A binder for this BrnT family toxin from Thiorhodovibrio frisius faced a mixed chemical problem: covering exposed hydrophobic side chains while accommodating nearby carboxylates and the backbone of the target's N-terminus. The binder here was a nanobody. All structures and outcomes below came from computational prediction, and none was measured at the bench.

Target sequence: MALNFEWDETKASSNRAKHGIDFDEAVTVFTDALAITIADPSHSREEARFIDVGLSVRCRLLVVVYTERGDNIRVISCRKATSAERKEYERAT

Starting nanobody: QVQLVESGGGLVQAGGSLRLSCAASGSLDRVLSMGWYRQAPGKQRELVAAIIGESRKVYADSVKGRFTISRDNAKNTVYLQMNSLKPGDTAVYYCNLEKLRRGVKTSYWGQGTQVTVSS

Predicted starting complex, target first:
């Protein structure tokens, strides 16, 4: 019934080292009712990827890349939004 | 189609407690989150607390340590226990449920329940 979050712990550690963001914070973007979602056309994987731009519970605007696997949401990466992405978020609201 | 019914609001003195309930019915597959938002007059609606996925709880900074969200999966009901209430907590509290399918979020909202905290 409820969806679950999953991720590769090695990728989570790499993402924290590179971007300073825990995937535990990243998934809180899904509580932003104003978050926008964009399909990611630039990757070559078999599964569709999605990009959410939204506020985390720490009030940071994040870009979260994920896929959907059955009833699981697989988090792939997370970083802070750029100025251009912030403008797009603000325009969509 | 999802329907959400809030209950438990009311008038309470500062320092008091209230417990809100939100019962969900209808199509409850692929639920991304359930939670509570609030809106005071002249202000934007803001997140109060939510459960995302199976068990992850998130809280607004302004309510941490005072409010507790919980869920009864058998009843498809979320609760918000509000302790140590302050006049600044006065608002209409809305239950929210979101589903996610193929990158598309669908939001459902309750009609709201008034919480008024008097000094």
């Amino acid at each position: 019934m409820a969806l679950n979050f999953e991720w590769d712990e090695t990728k989570a550690s790499s993402n924290r080292a590179k971007h300073g963001i825990d995937f535990d914070e990243a998934v809180t973007v899904f509580t932003d009712a104003l978050a926008i979602t964009i399909a990611d056309p630039s990757h070559s994987r078999e599964e569709a990827r999605f990009i959410d731009v939204g506020l985390s519970v720490r009030c940071r605007l994040l870009v979260v890349v994920y896929t959907e696997r059955g009833d699981n949401i697989r988090v792939i990466s997370c970083r802070k939004a750029t100025s251009a992405e912030r403008k797009e978020y603000e325009r969509a609201t | 189609q999802v329907q959400l019914v809030e209950s438990g609001g009311g008038l309470v003195q500062a320092g008091g407690s209230l417990r809100l309930s939100c019962a969900a019915s209808g199509s409850l597959d692929r639920v991304l989150s359930m939670g509570w938002y609030r809106q005071a007059p002249g202000k934007q609606r803001e997140l109060v607390a939510a459960i995302i996925g199976e068990s992850r709880k998130v809280y607004a900074d302004s309510v941490k340590g005072r409010f507790t969200i919980s869920r009864d999966n058998a009843k498809n009901t979320v609760y918000l226990q509000m302790n140590s209430l302050k006049p600044g907590d006065t608002a209409v509290y809305y239950c929210n449920l979101e589903k996610l399918r193929r990158g598309v979020k669908t939001s459902y909202w309750g009609q709201g329940t008034q919480v008024t905290v008097s000094s």

Numbering runs sequentially along each chain, without an antibody scheme. Every replacement was made in the nanobody, and each trial was compared with the best design so far, called the reference.

## Trial 1

V31D, L100N and R101L came first. In CDR1, V31 formed backbone hydrogen bonds with target M1 and L3. In CDR3, L100 rested on target Y66, E68 and I73, while R101 grazed E68. The predicted effect was strongly negative, and no reliable binding arrangement emerged. Making two hydrophobic interface residues polar may have been responsible.

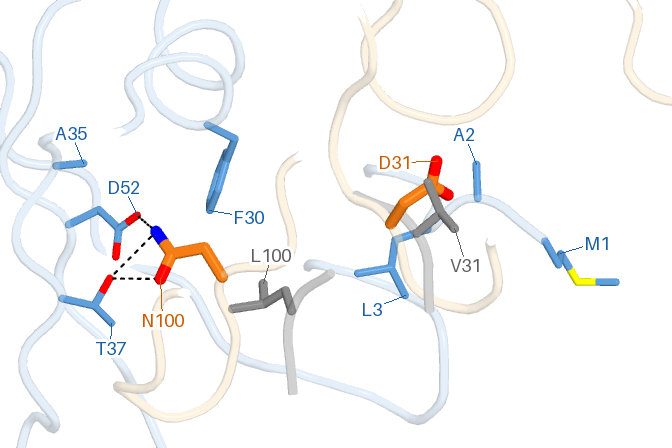
L100N and V31D with target M1, L3 and F30, showing old side chains in gray, new ones in orange and target residues in blue. Dashes in these pictures mark polar contacts in a single prediction; the text follows the consensus of the predictions, so the two can differ.

## Trial 2

D29E accompanied R102N and G103N. D29 brushed target M1, and the two CDR3 residues hydrogen-bonded through their backbones to target E68. The variant was far inferior by the score. Both bonds disappeared, although N103 reached target F50. Glycine may permit a loop conformation that larger residues disfavor.

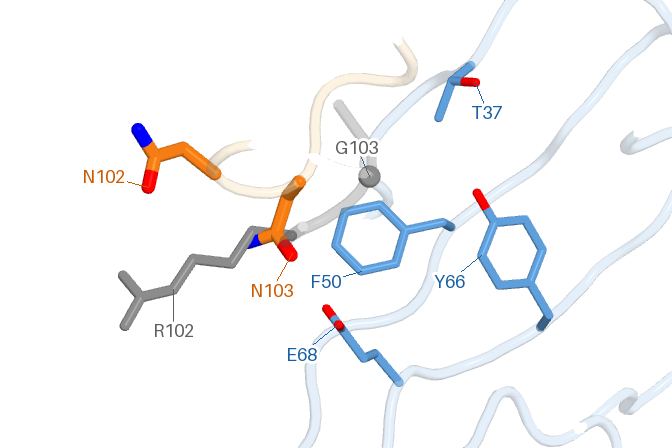
G103N and R102N with target F50, Y66 and E68.

## Trial 3

L28V, R30M and V31I altered CDR1. L28 skimmed target M1, V31 paired with the N-terminal backbone, and R30 formed salt bridges with target E68 and D71. The predicted effect was negative. I31 added packing on target M1 and A2, but neutral M30 gave up the salt bridges, a possible cost.

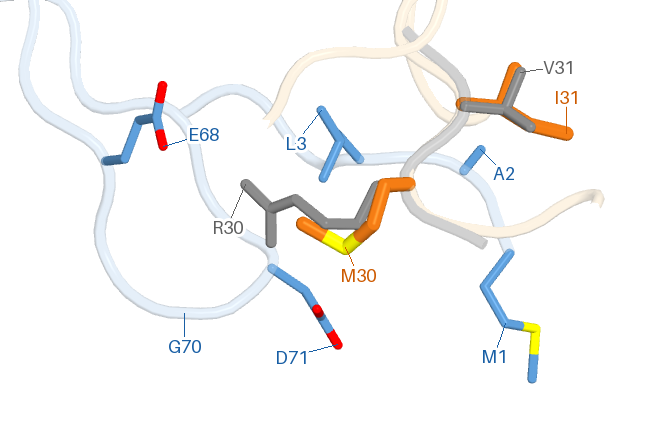
R30M and V31I with target M1, A2, E68 and D71.

## Trial 4

The same three residues, with the same contacts, underwent L28Y, R30N and V31M. The score was essentially unchanged, so the reference stayed. N30 also lacked the salt bridges, while Y28 lay against target M1 and M31 against A2. Either that packing compensated, or the bridges mattered less than trial 3 suggested.

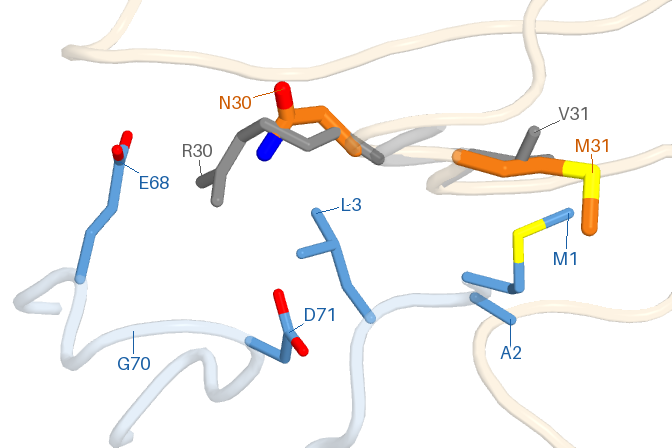
R30N and V31M with target M1, A2, E68 and D71.

## Trial 5

I52L was paired with R101F. I52, in CDR2, sat on target F5 and V27, and R101 had only marginal contact with target E68. Superior by the score, this variant became the reference. L52 additionally reached target T31, as did framework L47, while F101 remained peripheral. Leucine's branching, farther from the backbone, may have fitted better, though neither replacement was tested alone.

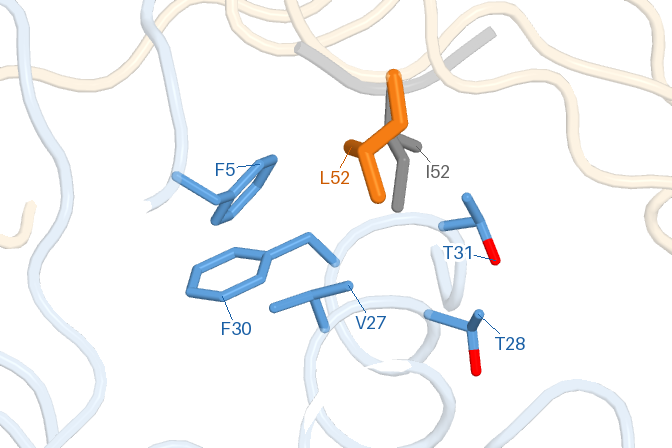
I52L with target F5, V27 and T31.

## Trial 6

L52I restored isoleucine where leucine touched target F5, V27 and T31, and Y59R replaced a residue that grazed target V57. The predicted effect was sharply negative. Binder residues 47, 52 and 58 all lost contact with target T31, and R59 found no lasting partner. This supported leucine at 52, but Y59R could have shared the blame.

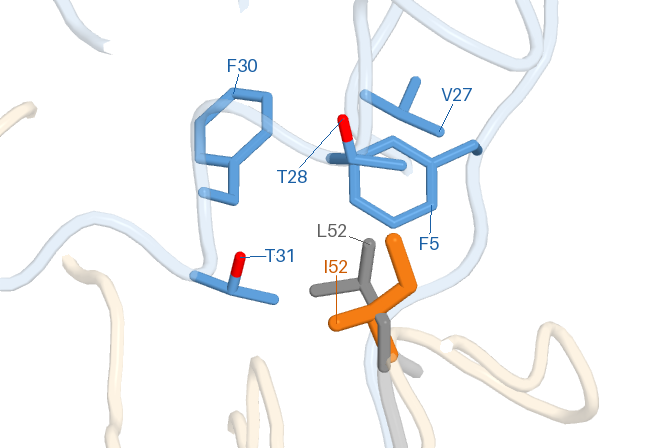
L52I with target F5, V27 and T31.

## Trial 7

G53D, E54Y and R56S reworked CDR2. G53 and E54 lightly touched the target's N-terminal segment, whereas R56 lay on target V27 and formed a salt bridge with D24. By the score, the result was much inferior. D53 pressed against target F5, Y54 made little contact, and S56 disengaged. Trading an ion pair for a carboxylate beside an aromatic ring was probably unfavorable.

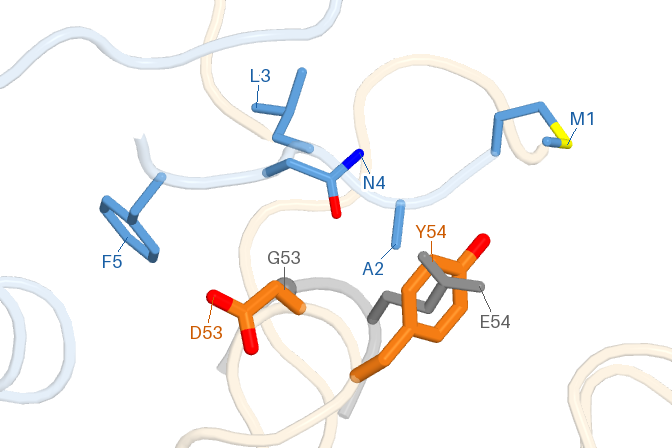
G53D and E54Y with target L3, N4 and F5.

## Trial 8

Next came L28I near target M1, R30W at the salt bridges to target E68 and D71, and L52F over target F5, V27 and T31. A large negative effect was predicted. W30 packed on target M1 without the bridges, and F52 exchanged target V27 for F30. The rigid ring may have fitted leucine's space poorly.

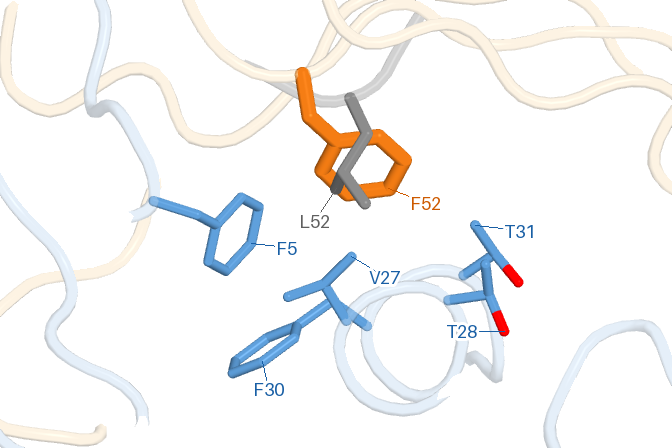
L52F with target F5, V27, F30 and T31.

## Trial 9

V31I, S33L and K105R spanned two loops. V31 paired with the target backbone, and S33 brushed target F30. K105 lay on F30, hydrogen-bonded to target T37 and formed a salt bridge with target D52. The predicted effect was positive, and all three were carried forward. I31 gained packing on target A2, and L33 on T31. R105 kept the salt bridge and traded T37 for the backbone of target F30 and D32. Added hydrophobic coverage and arginine's extra hydrogen-bond donors plausibly both helped.

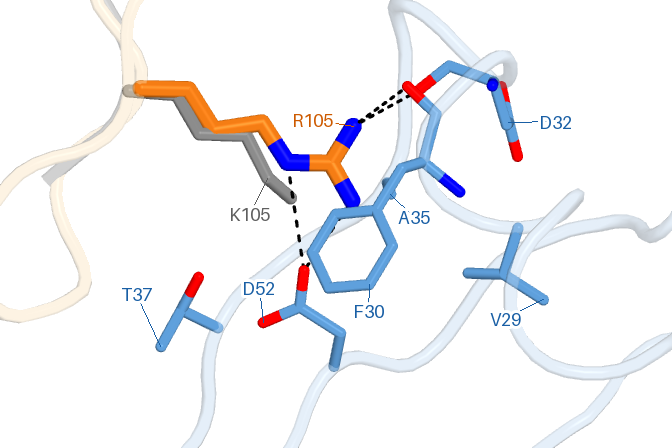
K105R with target F30, D32, T37 and D52.

## Trial 10

E98F, F101D and G103R changed CDR3. E98 skimmed target F30 and A33, F101 skimmed E68, and the G103 backbone bonded to E68. The variant proved inferior by the score. R103 reached target A39 and F50 but lost the bond, and L100 lost contact with target E68 and I73. D101 placed negative charge near E68, suggesting repulsion.

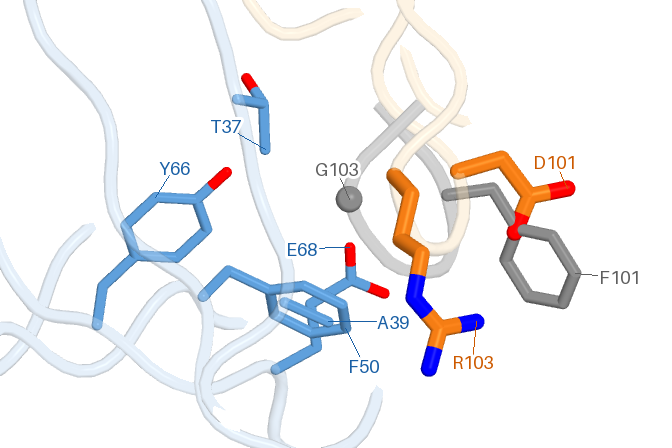
G103R and F101D with target A39, F50 and E68.

## Trial 11

D29Y, L33Y and E54T replaced residues that respectively grazed target M1, rested on T31 and paired with the backbone of L3. The predicted effect was markedly negative. T54 added contacts with target A2 and N4, but Y33 no longer packed on T31. Tyrosine may have been too bulky there, although the contacts hardly explained so large a drop.

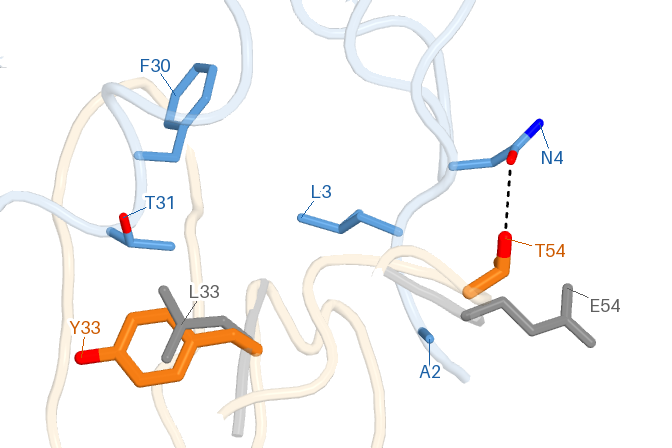
E54T and L33Y with target A2, N4 and T31.

## Trial 12

E54K, E98R and R102L were combined. E54 and R102 bonded through their backbones to target L3 and E68, respectively, and E98 lay loosely by target F30 and A33. The score rated this variant superior, making it the reference. Both backbone bonds survived, and K54 added packing on target A2. R98 lay against target A33 and took over the bond to the F30 backbone from R105, which now bonded to target T37 and Y66. Removing two carboxylates may also have suited this acidic site.

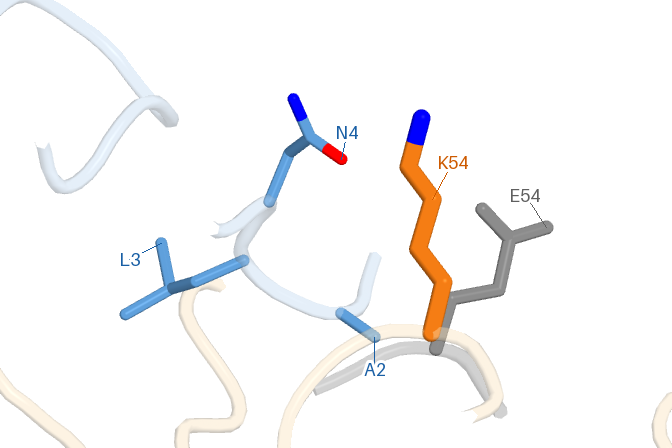
E54K with target A2, L3 and N4.

## Trial 13

L52M, L102V and R105G affected the packing on target F5 and V27, a backbone bond to E68, and the network with F30, T37, D52 and Y66, respectively. The predicted effect was negative. M52 touched more of the target and V102 kept its bond, but G105 made no lasting contact. Losing arginine's network was the likeliest cause.

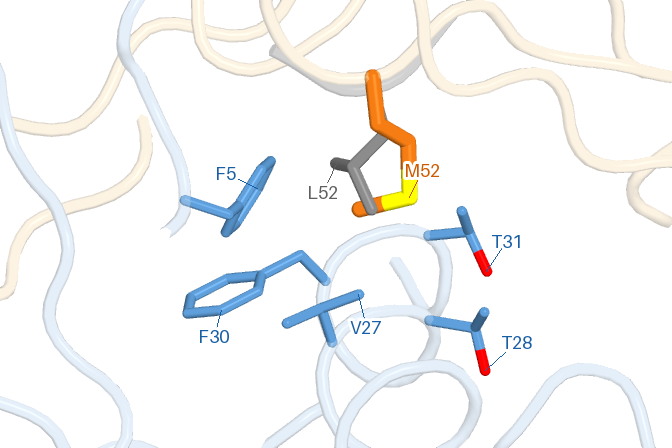
L52M with target F5, V27, F30 and T31.

## Trial 14

L28I, L33K and L100F replaced three leucines. L28 bonded to the backbone of target M1, L33 rested on target T31, and L100 on target L3, E68 and I73. The design was far inferior by the score. F100 additionally reached target F50 and Y66, but residues 28, 98 and 102 lost hydrogen bonds, and K33 made only glancing contact. The larger ring may have displaced CDR3.

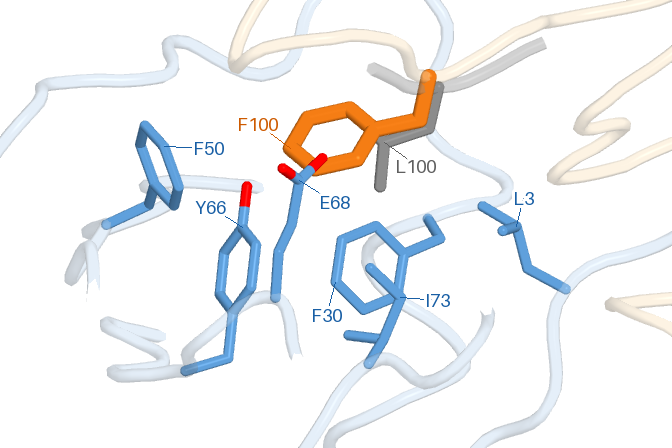
L100F with target L3, F50, Y66 and I73.

## Trial 15

R30Y, L33M and R98M altered the salt bridges to target E68 and D71, the packing on T31, and the bond to the F30 backbone, respectively. A negative effect was predicted. M33 kept its packing, but Y30 and M98 lost the arginines' side-chain bonds, which probably contributed.

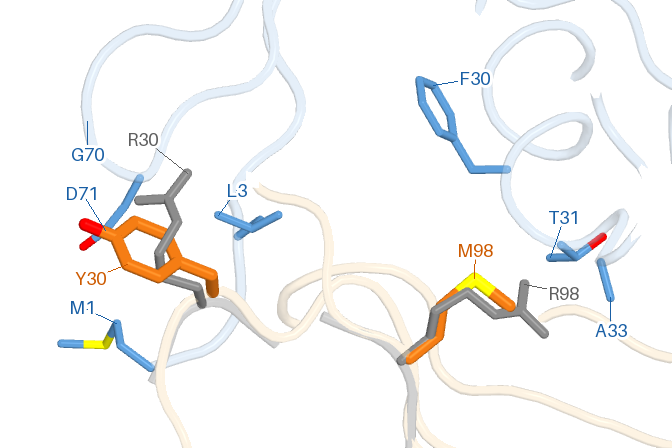
R30Y and R98M with target F30, A33 and D71.

## Trial 16

L52G and K54W changed CDR2, where L52 covered target F5 and V27, and K54 met target A2 and L3. The predicted effect was heavily negative, leaving no dependable model of the complex. Glycine presumably left the hydrophobic patch uncovered, though tryptophan's bulk could also have interfered.

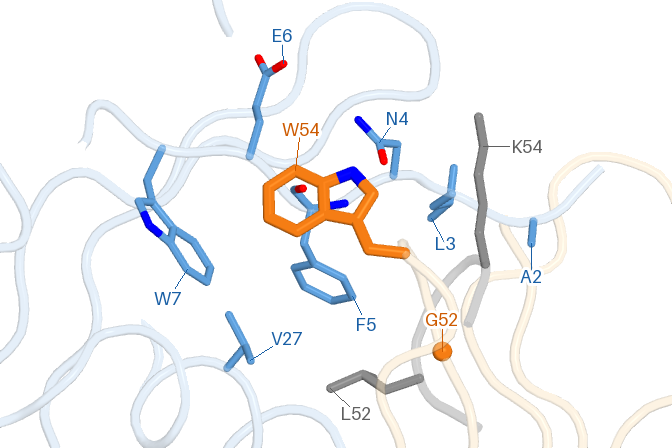
K54W and L52G, laid onto the reference pose, with target A2, L3, F5 and V27.

## The design and its target

The best design came from trial 12 and carried V31I, S33L, I52L, E54K, E98R, R101F, R102L and K105R. It was far superior to the start by the score, with a confidently predicted interface.

Final nanobody: QVQLVESGGGLVQAGGSLRLSCAASGSLDRILLMGWYRQAPGKQRELVAAILGKSRKVYADSVKGRFTISRDNAKNTVYLQMNSLKPGDTAVYYCNLRKLFLGVRTSYWGQGTQVTVSS

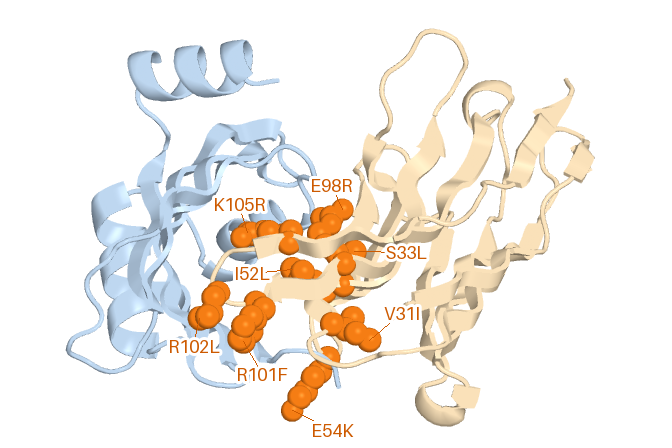
The final complex, with target in pale blue, nanobody in pale orange and changed side chains as orange spheres.

The predictions favored medium-sized aliphatic residues over the target's hydrophobic surface: leucines at binder positions 32, 33 and 52 against target F5, V27, F30 and T31, and at 100 against target L3 and I73. Binder I31 and K54 paired with the target's N-terminal backbone. Around these, arginines at binder positions 56 and 105 met target D24 and D52, and R98 bonded to the target F30 backbone. Binder R30 bridged target E68 and D71, though one variant did as well without it.

Because replacements came in groups, the cautions are inferences. The predictions argued against aromatic or polar residues at binder positions 33 and 100, phenylalanine or glycine at 52, any side chain at 103, and negative charge beside target E68. Extra contacts seldom made up for losing established hydrogen bonds.